Designing a minibinder against a Nocardioides winged helix-turn-helix protein

The binder covered a mostly helical surface of the target, a winged helix-turn-helix domain-containing protein from Nocardioides. On that surface, two tryptophans, a tyrosine, a methionine and a valine lay among charged side chains, many of them lysines and arginines.

Target sequence: MLAVQDVRLDPETGQVWRGDDEIRLARKELQLLRALMARPGDIVTRGELMSEVWQTSFYTSSKTIDVHLGWLRRKLGDDPRNPTLITTHRGRGLRFETHAAGRGA

Starting binder, 67 residues: PSLEDEMSELSPEEIDKFFDRMEKWAEKNGLPFPKYSEYGFILLMYMKEKYPEVTDETIKKIIKERQ

Computed backbone of the complex, before any changes:
């Protein structure tokens, strides 16, 4: 069981919860979330995400991460203008925040 | 299976080509295309390609309502 803030992910079943609410994710949304929650508080580069979720090292620029991140944030209730779960760090990557207080930066 | 499930099966190249088609469609129809991460718009355009009965006018109406 991966658990960060009030988000839980069961790697065996693929089940995800935000608080008490079970959240249904599409496959790439789940794989993206799992990759981020496996390294909470760490920046995961876009190259690492492409390699781990899409199994490619040849496609270095893609809108695919942004598409699935947008849907993942919406389903988790994570406001992209003021994210408390998943933050974007331009030129570096994405991070699953360990504390909601990361907003102010 | 949902449209999100179907789009999860697309390769990064297929996703990029889909966005290229969306941008061209938006330009042709005089619509702004403010961000690639607007998931409602993306799903709507994917539905348009999959279901020929979905008209441009229907899509434009839904886009306006979601603004």
């Amino acid at each position: 069981m991966l658990a960060v803030q009030d988000v839980r992910l069961d790697p065996e079943t693929g089940q995800v919860w935000r608080g008490d609410d079970e959240i249904r994710l599409a496959r790439k949304e789940l794989q993206l979330l799992r990759a981020l929650m496996a390294r909470p508080g760490d920046i995961v580069t876009r190259g690492e995400l492409m390699s781990e979720v899409w199994q490619t090292s040849f496609y270095t620029s893609s809108k695919t991460i942004d598409v699935h991140l947008g849907w993942l944030r919406r389903k988790l209730g994570d406001d992209p203008r003021n994210p408390t779960l998943i933050t974007t760090h331009r030129g570096r990557g994405l991070r699953f925040e360990t504390h909601a207080a990361g907003r102010g930066a | 299976p949902s449209l999100e499930d179907e789009m999860s099966e697309l390769s990064p190249e297929e996703i990029d080509k889909f966005f290229d088609r969306m941008e061209k469609w938006a330009e042709k129809n005089g619509l702004p295309f403010p961000k690639y991460s607007e998931y409602g718009f993306i799903l709507l355009m994917y539905m348009k390609e999959k279901y020929p009965e979905v008209t441009d006018e229907t899509i434009k109406k839904i886009i306006k309502e979601r603004q």

All structures and binding outcomes here came from computation, not experiment. Each trial edited the best binder so far, called the parent, and was judged against it. Edited residues always belong to the binder, and the partners they touch belong to the target.

1. The first trial was P12→M/F19→D/L43→W. In the binder's second helix, P12 lay against target M50, W54, Y59 and T64, and F19 against K63 and V67; L43, in the third helix, touched W71. The edited binder was predicted to bind far less strongly. No reliable bound structure emerged. Three nonpolar contacts had changed at once, so no single edit could be blamed.

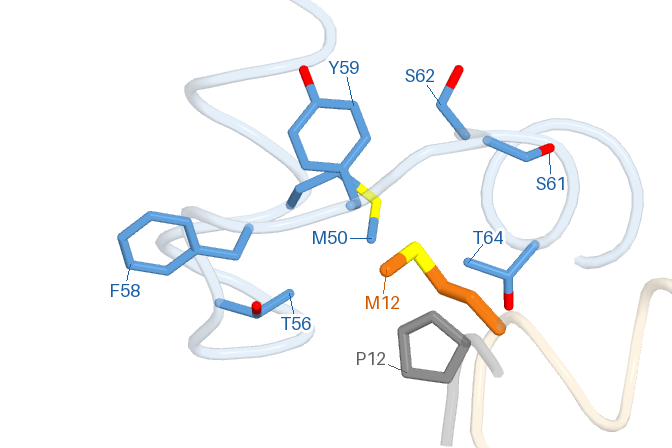
P12→M near target M50, Y59 and T64, with the old side chain gray, the new one orange and target residues blue. Each close-up shows one of several predicted models, with close polar atoms joined by dashes; some don't hold up in repeat predictions, and the text doesn't count them.

2. M45→F replaced a third-helix methionine that had no steady contact with the target. Introducing it increased the predicted affinity, and this design became the parent. F45 made no steady contact either, although binder E4 now touched target E29. The contacts did not clearly explain the gain.

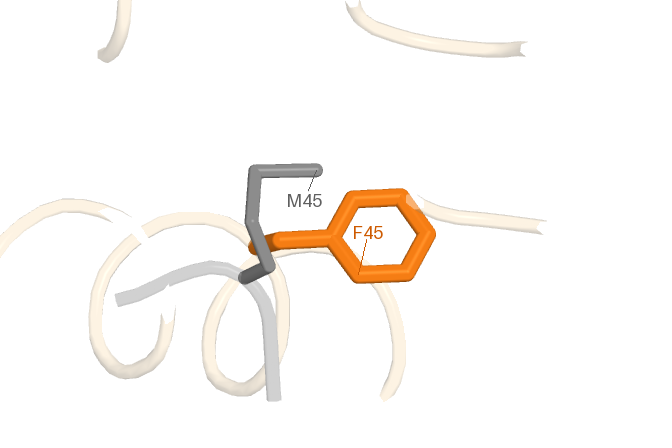
M45→F, with no target residue near enough to be drawn.

3. Next came S8→Q/E9→G/E13→M. In the first helix, S8 hydrogen-bonded to the backbone of target K28 and E9 formed a salt bridge with R27; E13, in the second, rested on Y59. Bearing these substitutions, the binder was expected to bind much less strongly. It could not be placed with confidence. Losing the serine hydroxyl or the glutamate charge may have mattered, as may putting a flexible glycine in a helix.

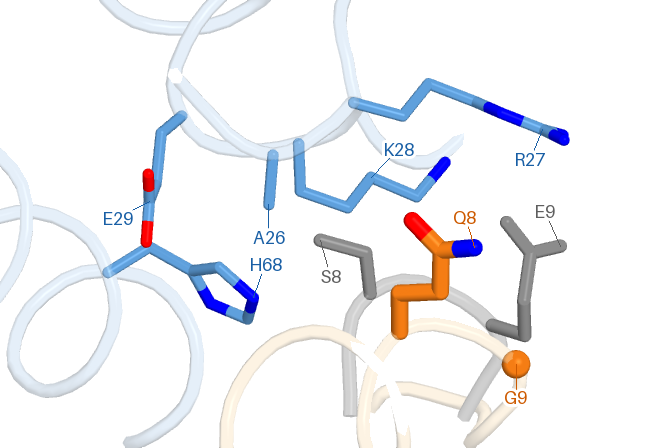
S8→Q and E9→G beside target R27, K28 and E29.

4. K48→Q removed a positive charge from a third-helix position with no stable target partner. The computed verdict was a loss. Q48 also lacked a partner, and the one new contact, a salt bridge from binder E4 to target R74, did not account for the decline.

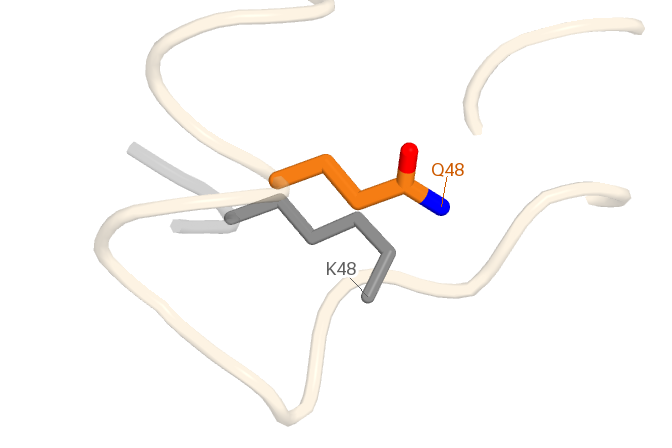
K48→Q, with no target residue within drawing range.

5. D5→N exchanged the first-helix aspartate, salt-bridged to target R24, for its neutral amide. In the parent, this edit appeared highly unfavorable to predicted binding. The modelled complex was too uncertain to read. Asparagine keeps the shape but cannot form the ion pair, which suggested that this particular parent relied on the charge.

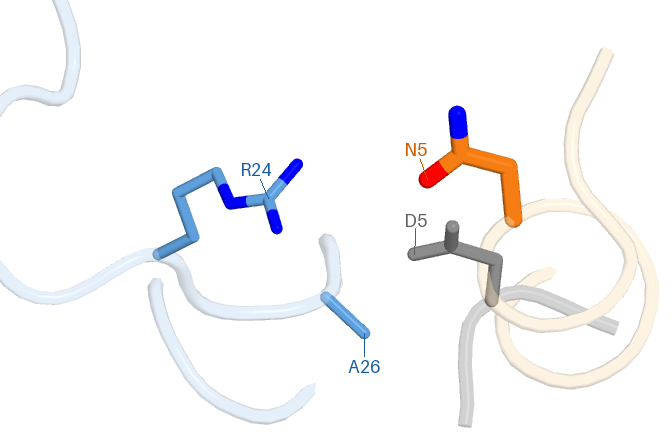
D5→N near target R24 and A26.

6. This trial combined E4→S/D5→E/I42→N. E4, in the first helix, touched target W71 and paired with K75, but sat close to the like-charged E29. D5 paired with R24, and I42, in the third helix, touched W71. The predicted verdict was improvement, and all three edits were carried forward. S4 hydrogen-bonded to both E29 and K75 while still touching W71, E5 left R24 for A26, and N42 hydrogen-bonded to R74. Binder F45 now reached W71, which binder Y39 no longer touched. Relief of charge repulsion and new hydrogen bonds plausibly helped, though no edit was isolated. The R24 salt bridge was evidently dispensable in this setting.

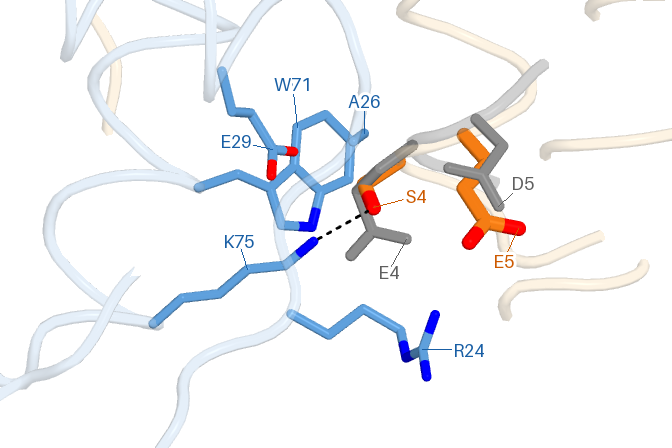
E4→S and D5→E among target R24, A26, E29, W71 and K75.

7. E5→F/M7→F/Y36→F placed three phenylalanines. E5 had touched target A26, first-helix M7 had touched V67 and W71, and the loop residue Y36 had lain against K63 and D66, hydrogen-bonding to the latter. The edited binder was predicted to bind about as strongly, and the parent stayed. F5 spread across R24, L25 and A26, F7 kept only V67, and F36 kept its neighbors but lost the hydrogen bond. Gains and losses may have cancelled.

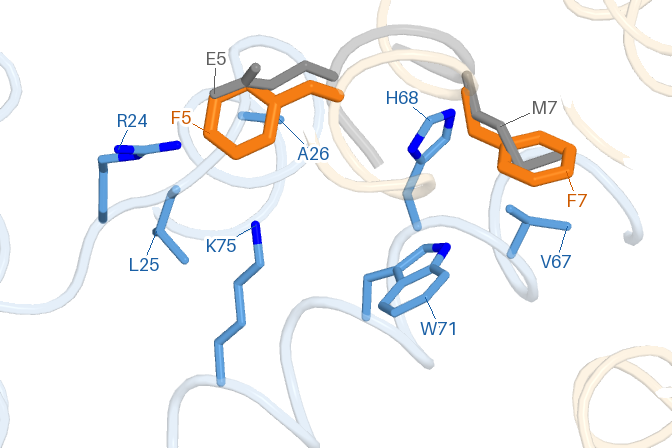
E5→F and M7→F near target R24, L25, A26, V67 and W71.

8. F41→G removed a loop side chain that leaned on target D66. Introducing it raised the computed affinity, and the design became the parent. G41 only grazed D66 and V67, while binder E13 recovered a contact with Y59 lost in trial 6. A greasy ring is a poor partner for a carboxylate, so its removal may have freed D66 for water or let the loop settle.

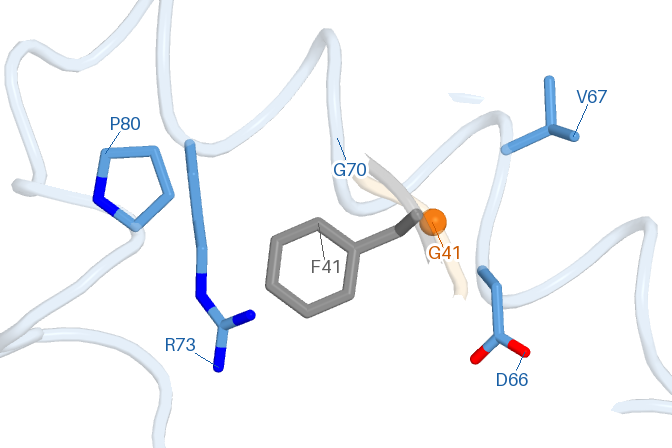
F41→G near target D66, V67 and G70.

9. The edits were L10→R/P12→Y/F19→Y. L10, in a loop, brushed target W54; P12 sat among M50, W54, Y59 and T64; F19 covered V67. Bearing these substitutions, the binder was predicted to bind far more weakly. R10 found no steady partner, Y12 traded Y59 for a hydrogen bond to T56, and Y19 touched K63 and V67. Binder N42 lost its bond to R74. The larger side chains may have shifted the binder, but their separate effects were unknown.

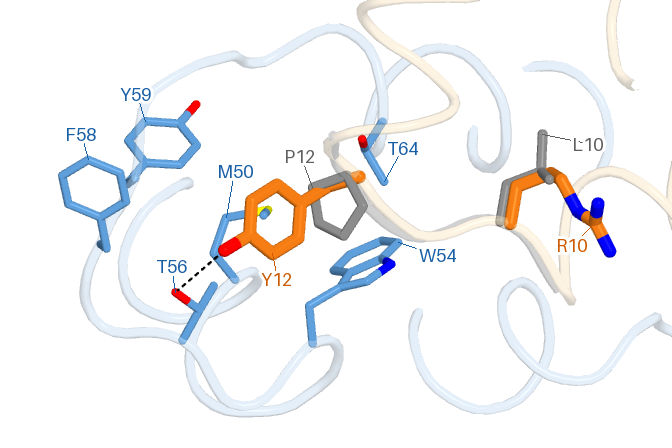
P12→Y and L10→R near target M50, W54, T56 and Y59.

10. F19→K put a lysine in place of the ring covering target V67. The computed verdict was a large loss. K19 touched K63 instead, and the hydrogen bonds from binder Y36 to D66 and binder N42 to R74 disappeared. The edit probably both uncovered a nonpolar patch and brought two positive charges together.

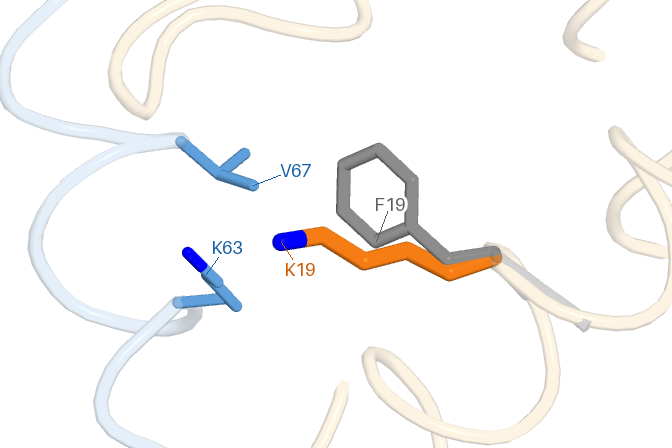
F19→K beside target K63 and V67.

11. P12→L changed only the proline nestled among target M50, W54, Y59 and T64. It appeared unfavorable to predicted binding. L12 kept three of these partners but lost Y59. Binder E13 also left Y59, and binder D16 lost its hydrogen bonds to Y59 and S61. Branched leucine perhaps fitted this corner less well than the compact proline ring.

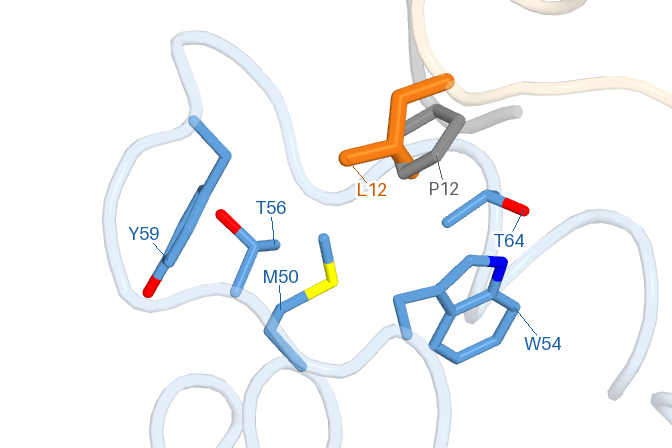
P12→L among target M50, W54, Y59 and T64.

12. P12→H set an imidazole among the same four target residues. The predicted verdict was essentially no change, so proline stayed. H12 touched M50, T56, Y59 and T64, although binder E13 again left Y59 and D16 lost its bond to it. Unlike leucine, histidine itself kept contact with Y59 and spared the D16 bond to S61, which may explain why it was tolerated.

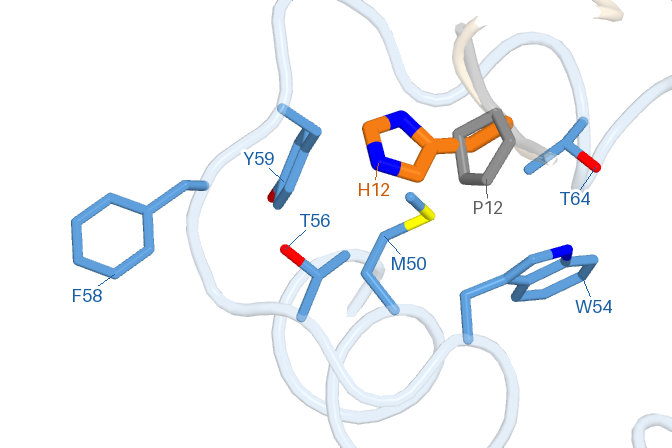
P12→H near target M50, T56, Y59 and T64.

13. I15→T shortened a second-helix side chain that lay against target K63 and T64. The edited binder was expected to bind about as strongly, and the edit was not kept. T15 touched only T64, and binder E13 took over from D16 in hydrogen-bonding to Y59. Threonine retains the branched shape of isoleucine and a methyl group, which apparently sufficed.

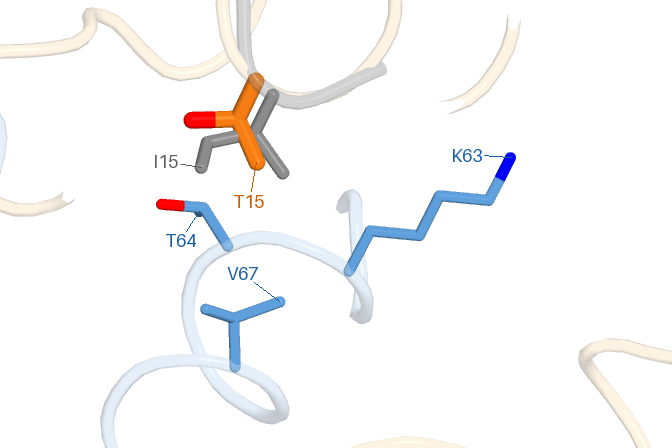
I15→T beside target K63, T64 and V67.

14. E5→D restored the original aspartate where the glutamate only skimmed target R24 and A26. Introducing it left the predicted affinity about the same, and E5 remained. The salt bridge to R24 returned with no evident benefit. Its value seemed to depend on the rest of the interface, which had changed since trial 5.

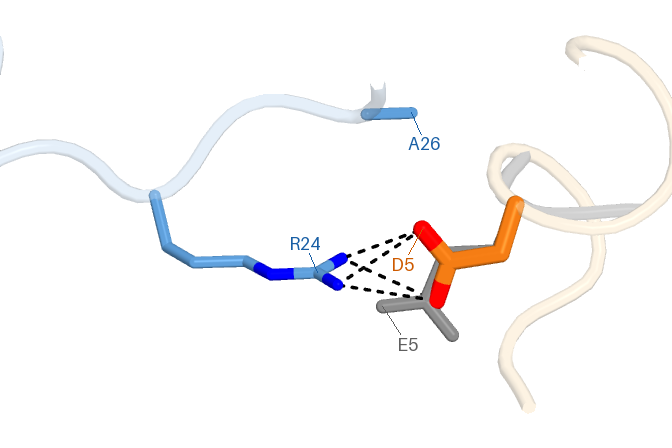
E5→D near target R24 and A26.

15. The edits were E5→W/Y36→W/F45→I. E5 skimmed target R24 and A26, Y36 touched K63 and hydrogen-bonded to D66, and F45 by now lay across G70, W71 and R74. Bearing these substitutions, the binder was predicted to bind less strongly. W5 touched A26, W36 exchanged D66 for V67, and I45 reached only R74, to which binder N42 no longer bonded. Reduced cover of W71 and the missing hydrogen bonds were both plausible causes.

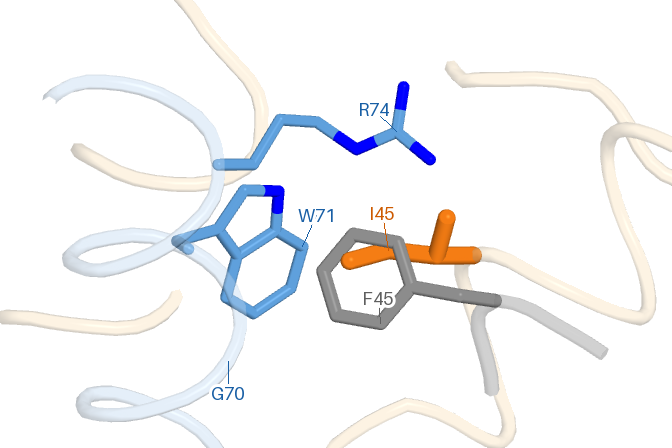
F45→I beside target G70, W71 and R74.

16. G41→S/N42→E/F45→Y altered the binder around the start of its third helix. G41 grazed target D66 and V67, N42 hydrogen-bonded to R74, and F45 covered G70, W71 and R74. The computed verdict was a loss. S41 touched D66, and E42 gained a salt bridge to R74 and a contact with P80, but Y45 kept only R74. Farther off, binder P12, E13 and D16 each lost an interaction with Y59. The new ion pair apparently could not offset a poorer overall fit.

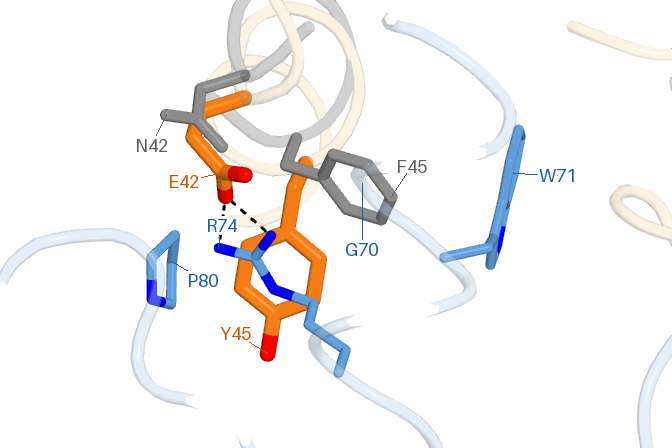
F45→Y and N42→E near target G70, W71, R74 and P80.

17. I15→D introduced a charge where isoleucine met target K63 and T64. It appeared strongly unfavorable to predicted binding. D15 hydrogen-bonded to W54 and T64, but binder P12 slipped off M50, Y59 and T64 and toward T56. Since neutral threonine had been tolerated, the likely problem was a carboxylate in a sheltered spot, satisfied at the expense of neighboring contacts.

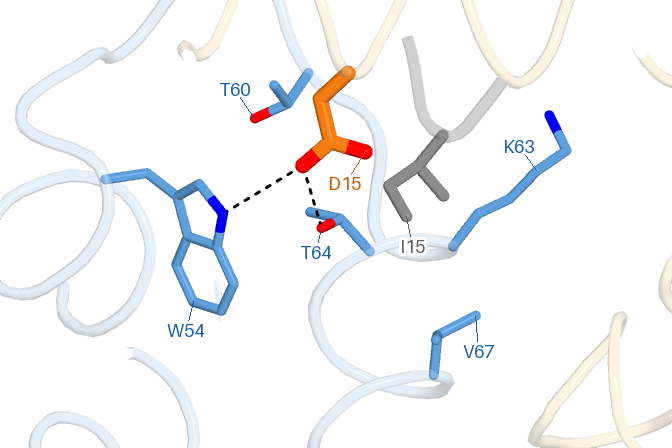
I15→D near target W54, K63 and T64.

18. This trial joined P12→D/I15→Y/F45→I. P12 had touched target M50, W54, Y59 and T64; I15 had touched K63 and T64; F45 had touched G70, W71 and R74. The predicted verdict was severe impairment. D12 kept only M50, Y15 added V67, I45 lost G70, and binder D16 lost its bonds to Y59 and S61. A charge in the largely nonpolar proline site was a reasonable suspect, though it was never tested alone.

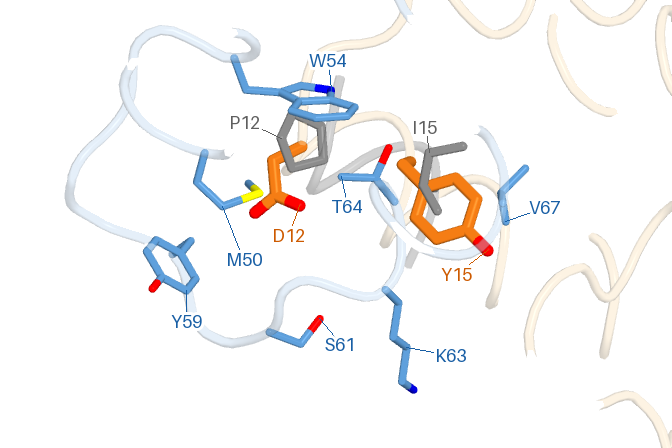
P12→D and I15→Y near target M50, W54, Y59, T64 and V67.

19. L3→F enlarged a first-helix leucine resting on target W71. The edited binder was predicted to bind far less strongly. F3 still touched W71, so the contacts left the drop unexplained; the rigid ring may simply have fitted less well.

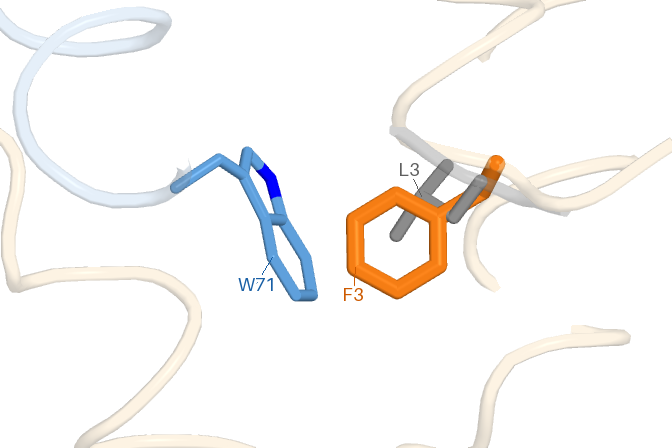
L3→F beside target W71.

The best design overall was that of trial 8, carrying E4→S/D5→E/F41→G/I42→N/M45→F. It was predicted to bind far better than the starting binder, with a confidently modelled interface.

Final binder: PSLSEEMSELSPEEIDKFFDRMEKWAEKNGLPFPKYSEYGGNLLFYMKEKYPEVTDETIKKIIKERQ

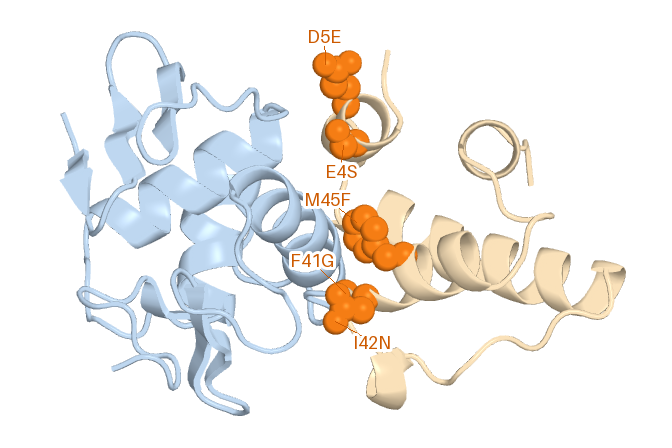
The final complex, with the target pale blue, the binder pale orange and side chains that differ from the start as orange spheres.

The predictions favored a binder that covered the target's nonpolar patches with well-fitted side chains. Target W71 was surrounded by binder L3, S4, M7, L44 and F45, with leucine preferred to phenylalanine at position 3. Target V67 was better served by phenylalanine than lysine at 19. The corner formed by target M50, W54, Y59 and T64 accepted proline or histidine at 12, supported by an uncharged, branched isoleucine or threonine at 15. At 41, near target D66, glycine was favored over phenylalanine.

Around these patches, the favored design used polar side chains: binder S4 with target K75, S8 with the backbone of R27 and K28, E9 with R27, D16 with Y59 and S61, Y36 with D66, and N42 with R74. These were not tested singly, so their individual worth remained uncertain. The predictions argued against aspartate at 15, lysine at 19, leucine at 12, glutamine at 48 and, in an early parent, asparagine at 5. They also cautioned against trusting a new salt bridge or hydrogen bond when the nonpolar contacts were loosened along with it.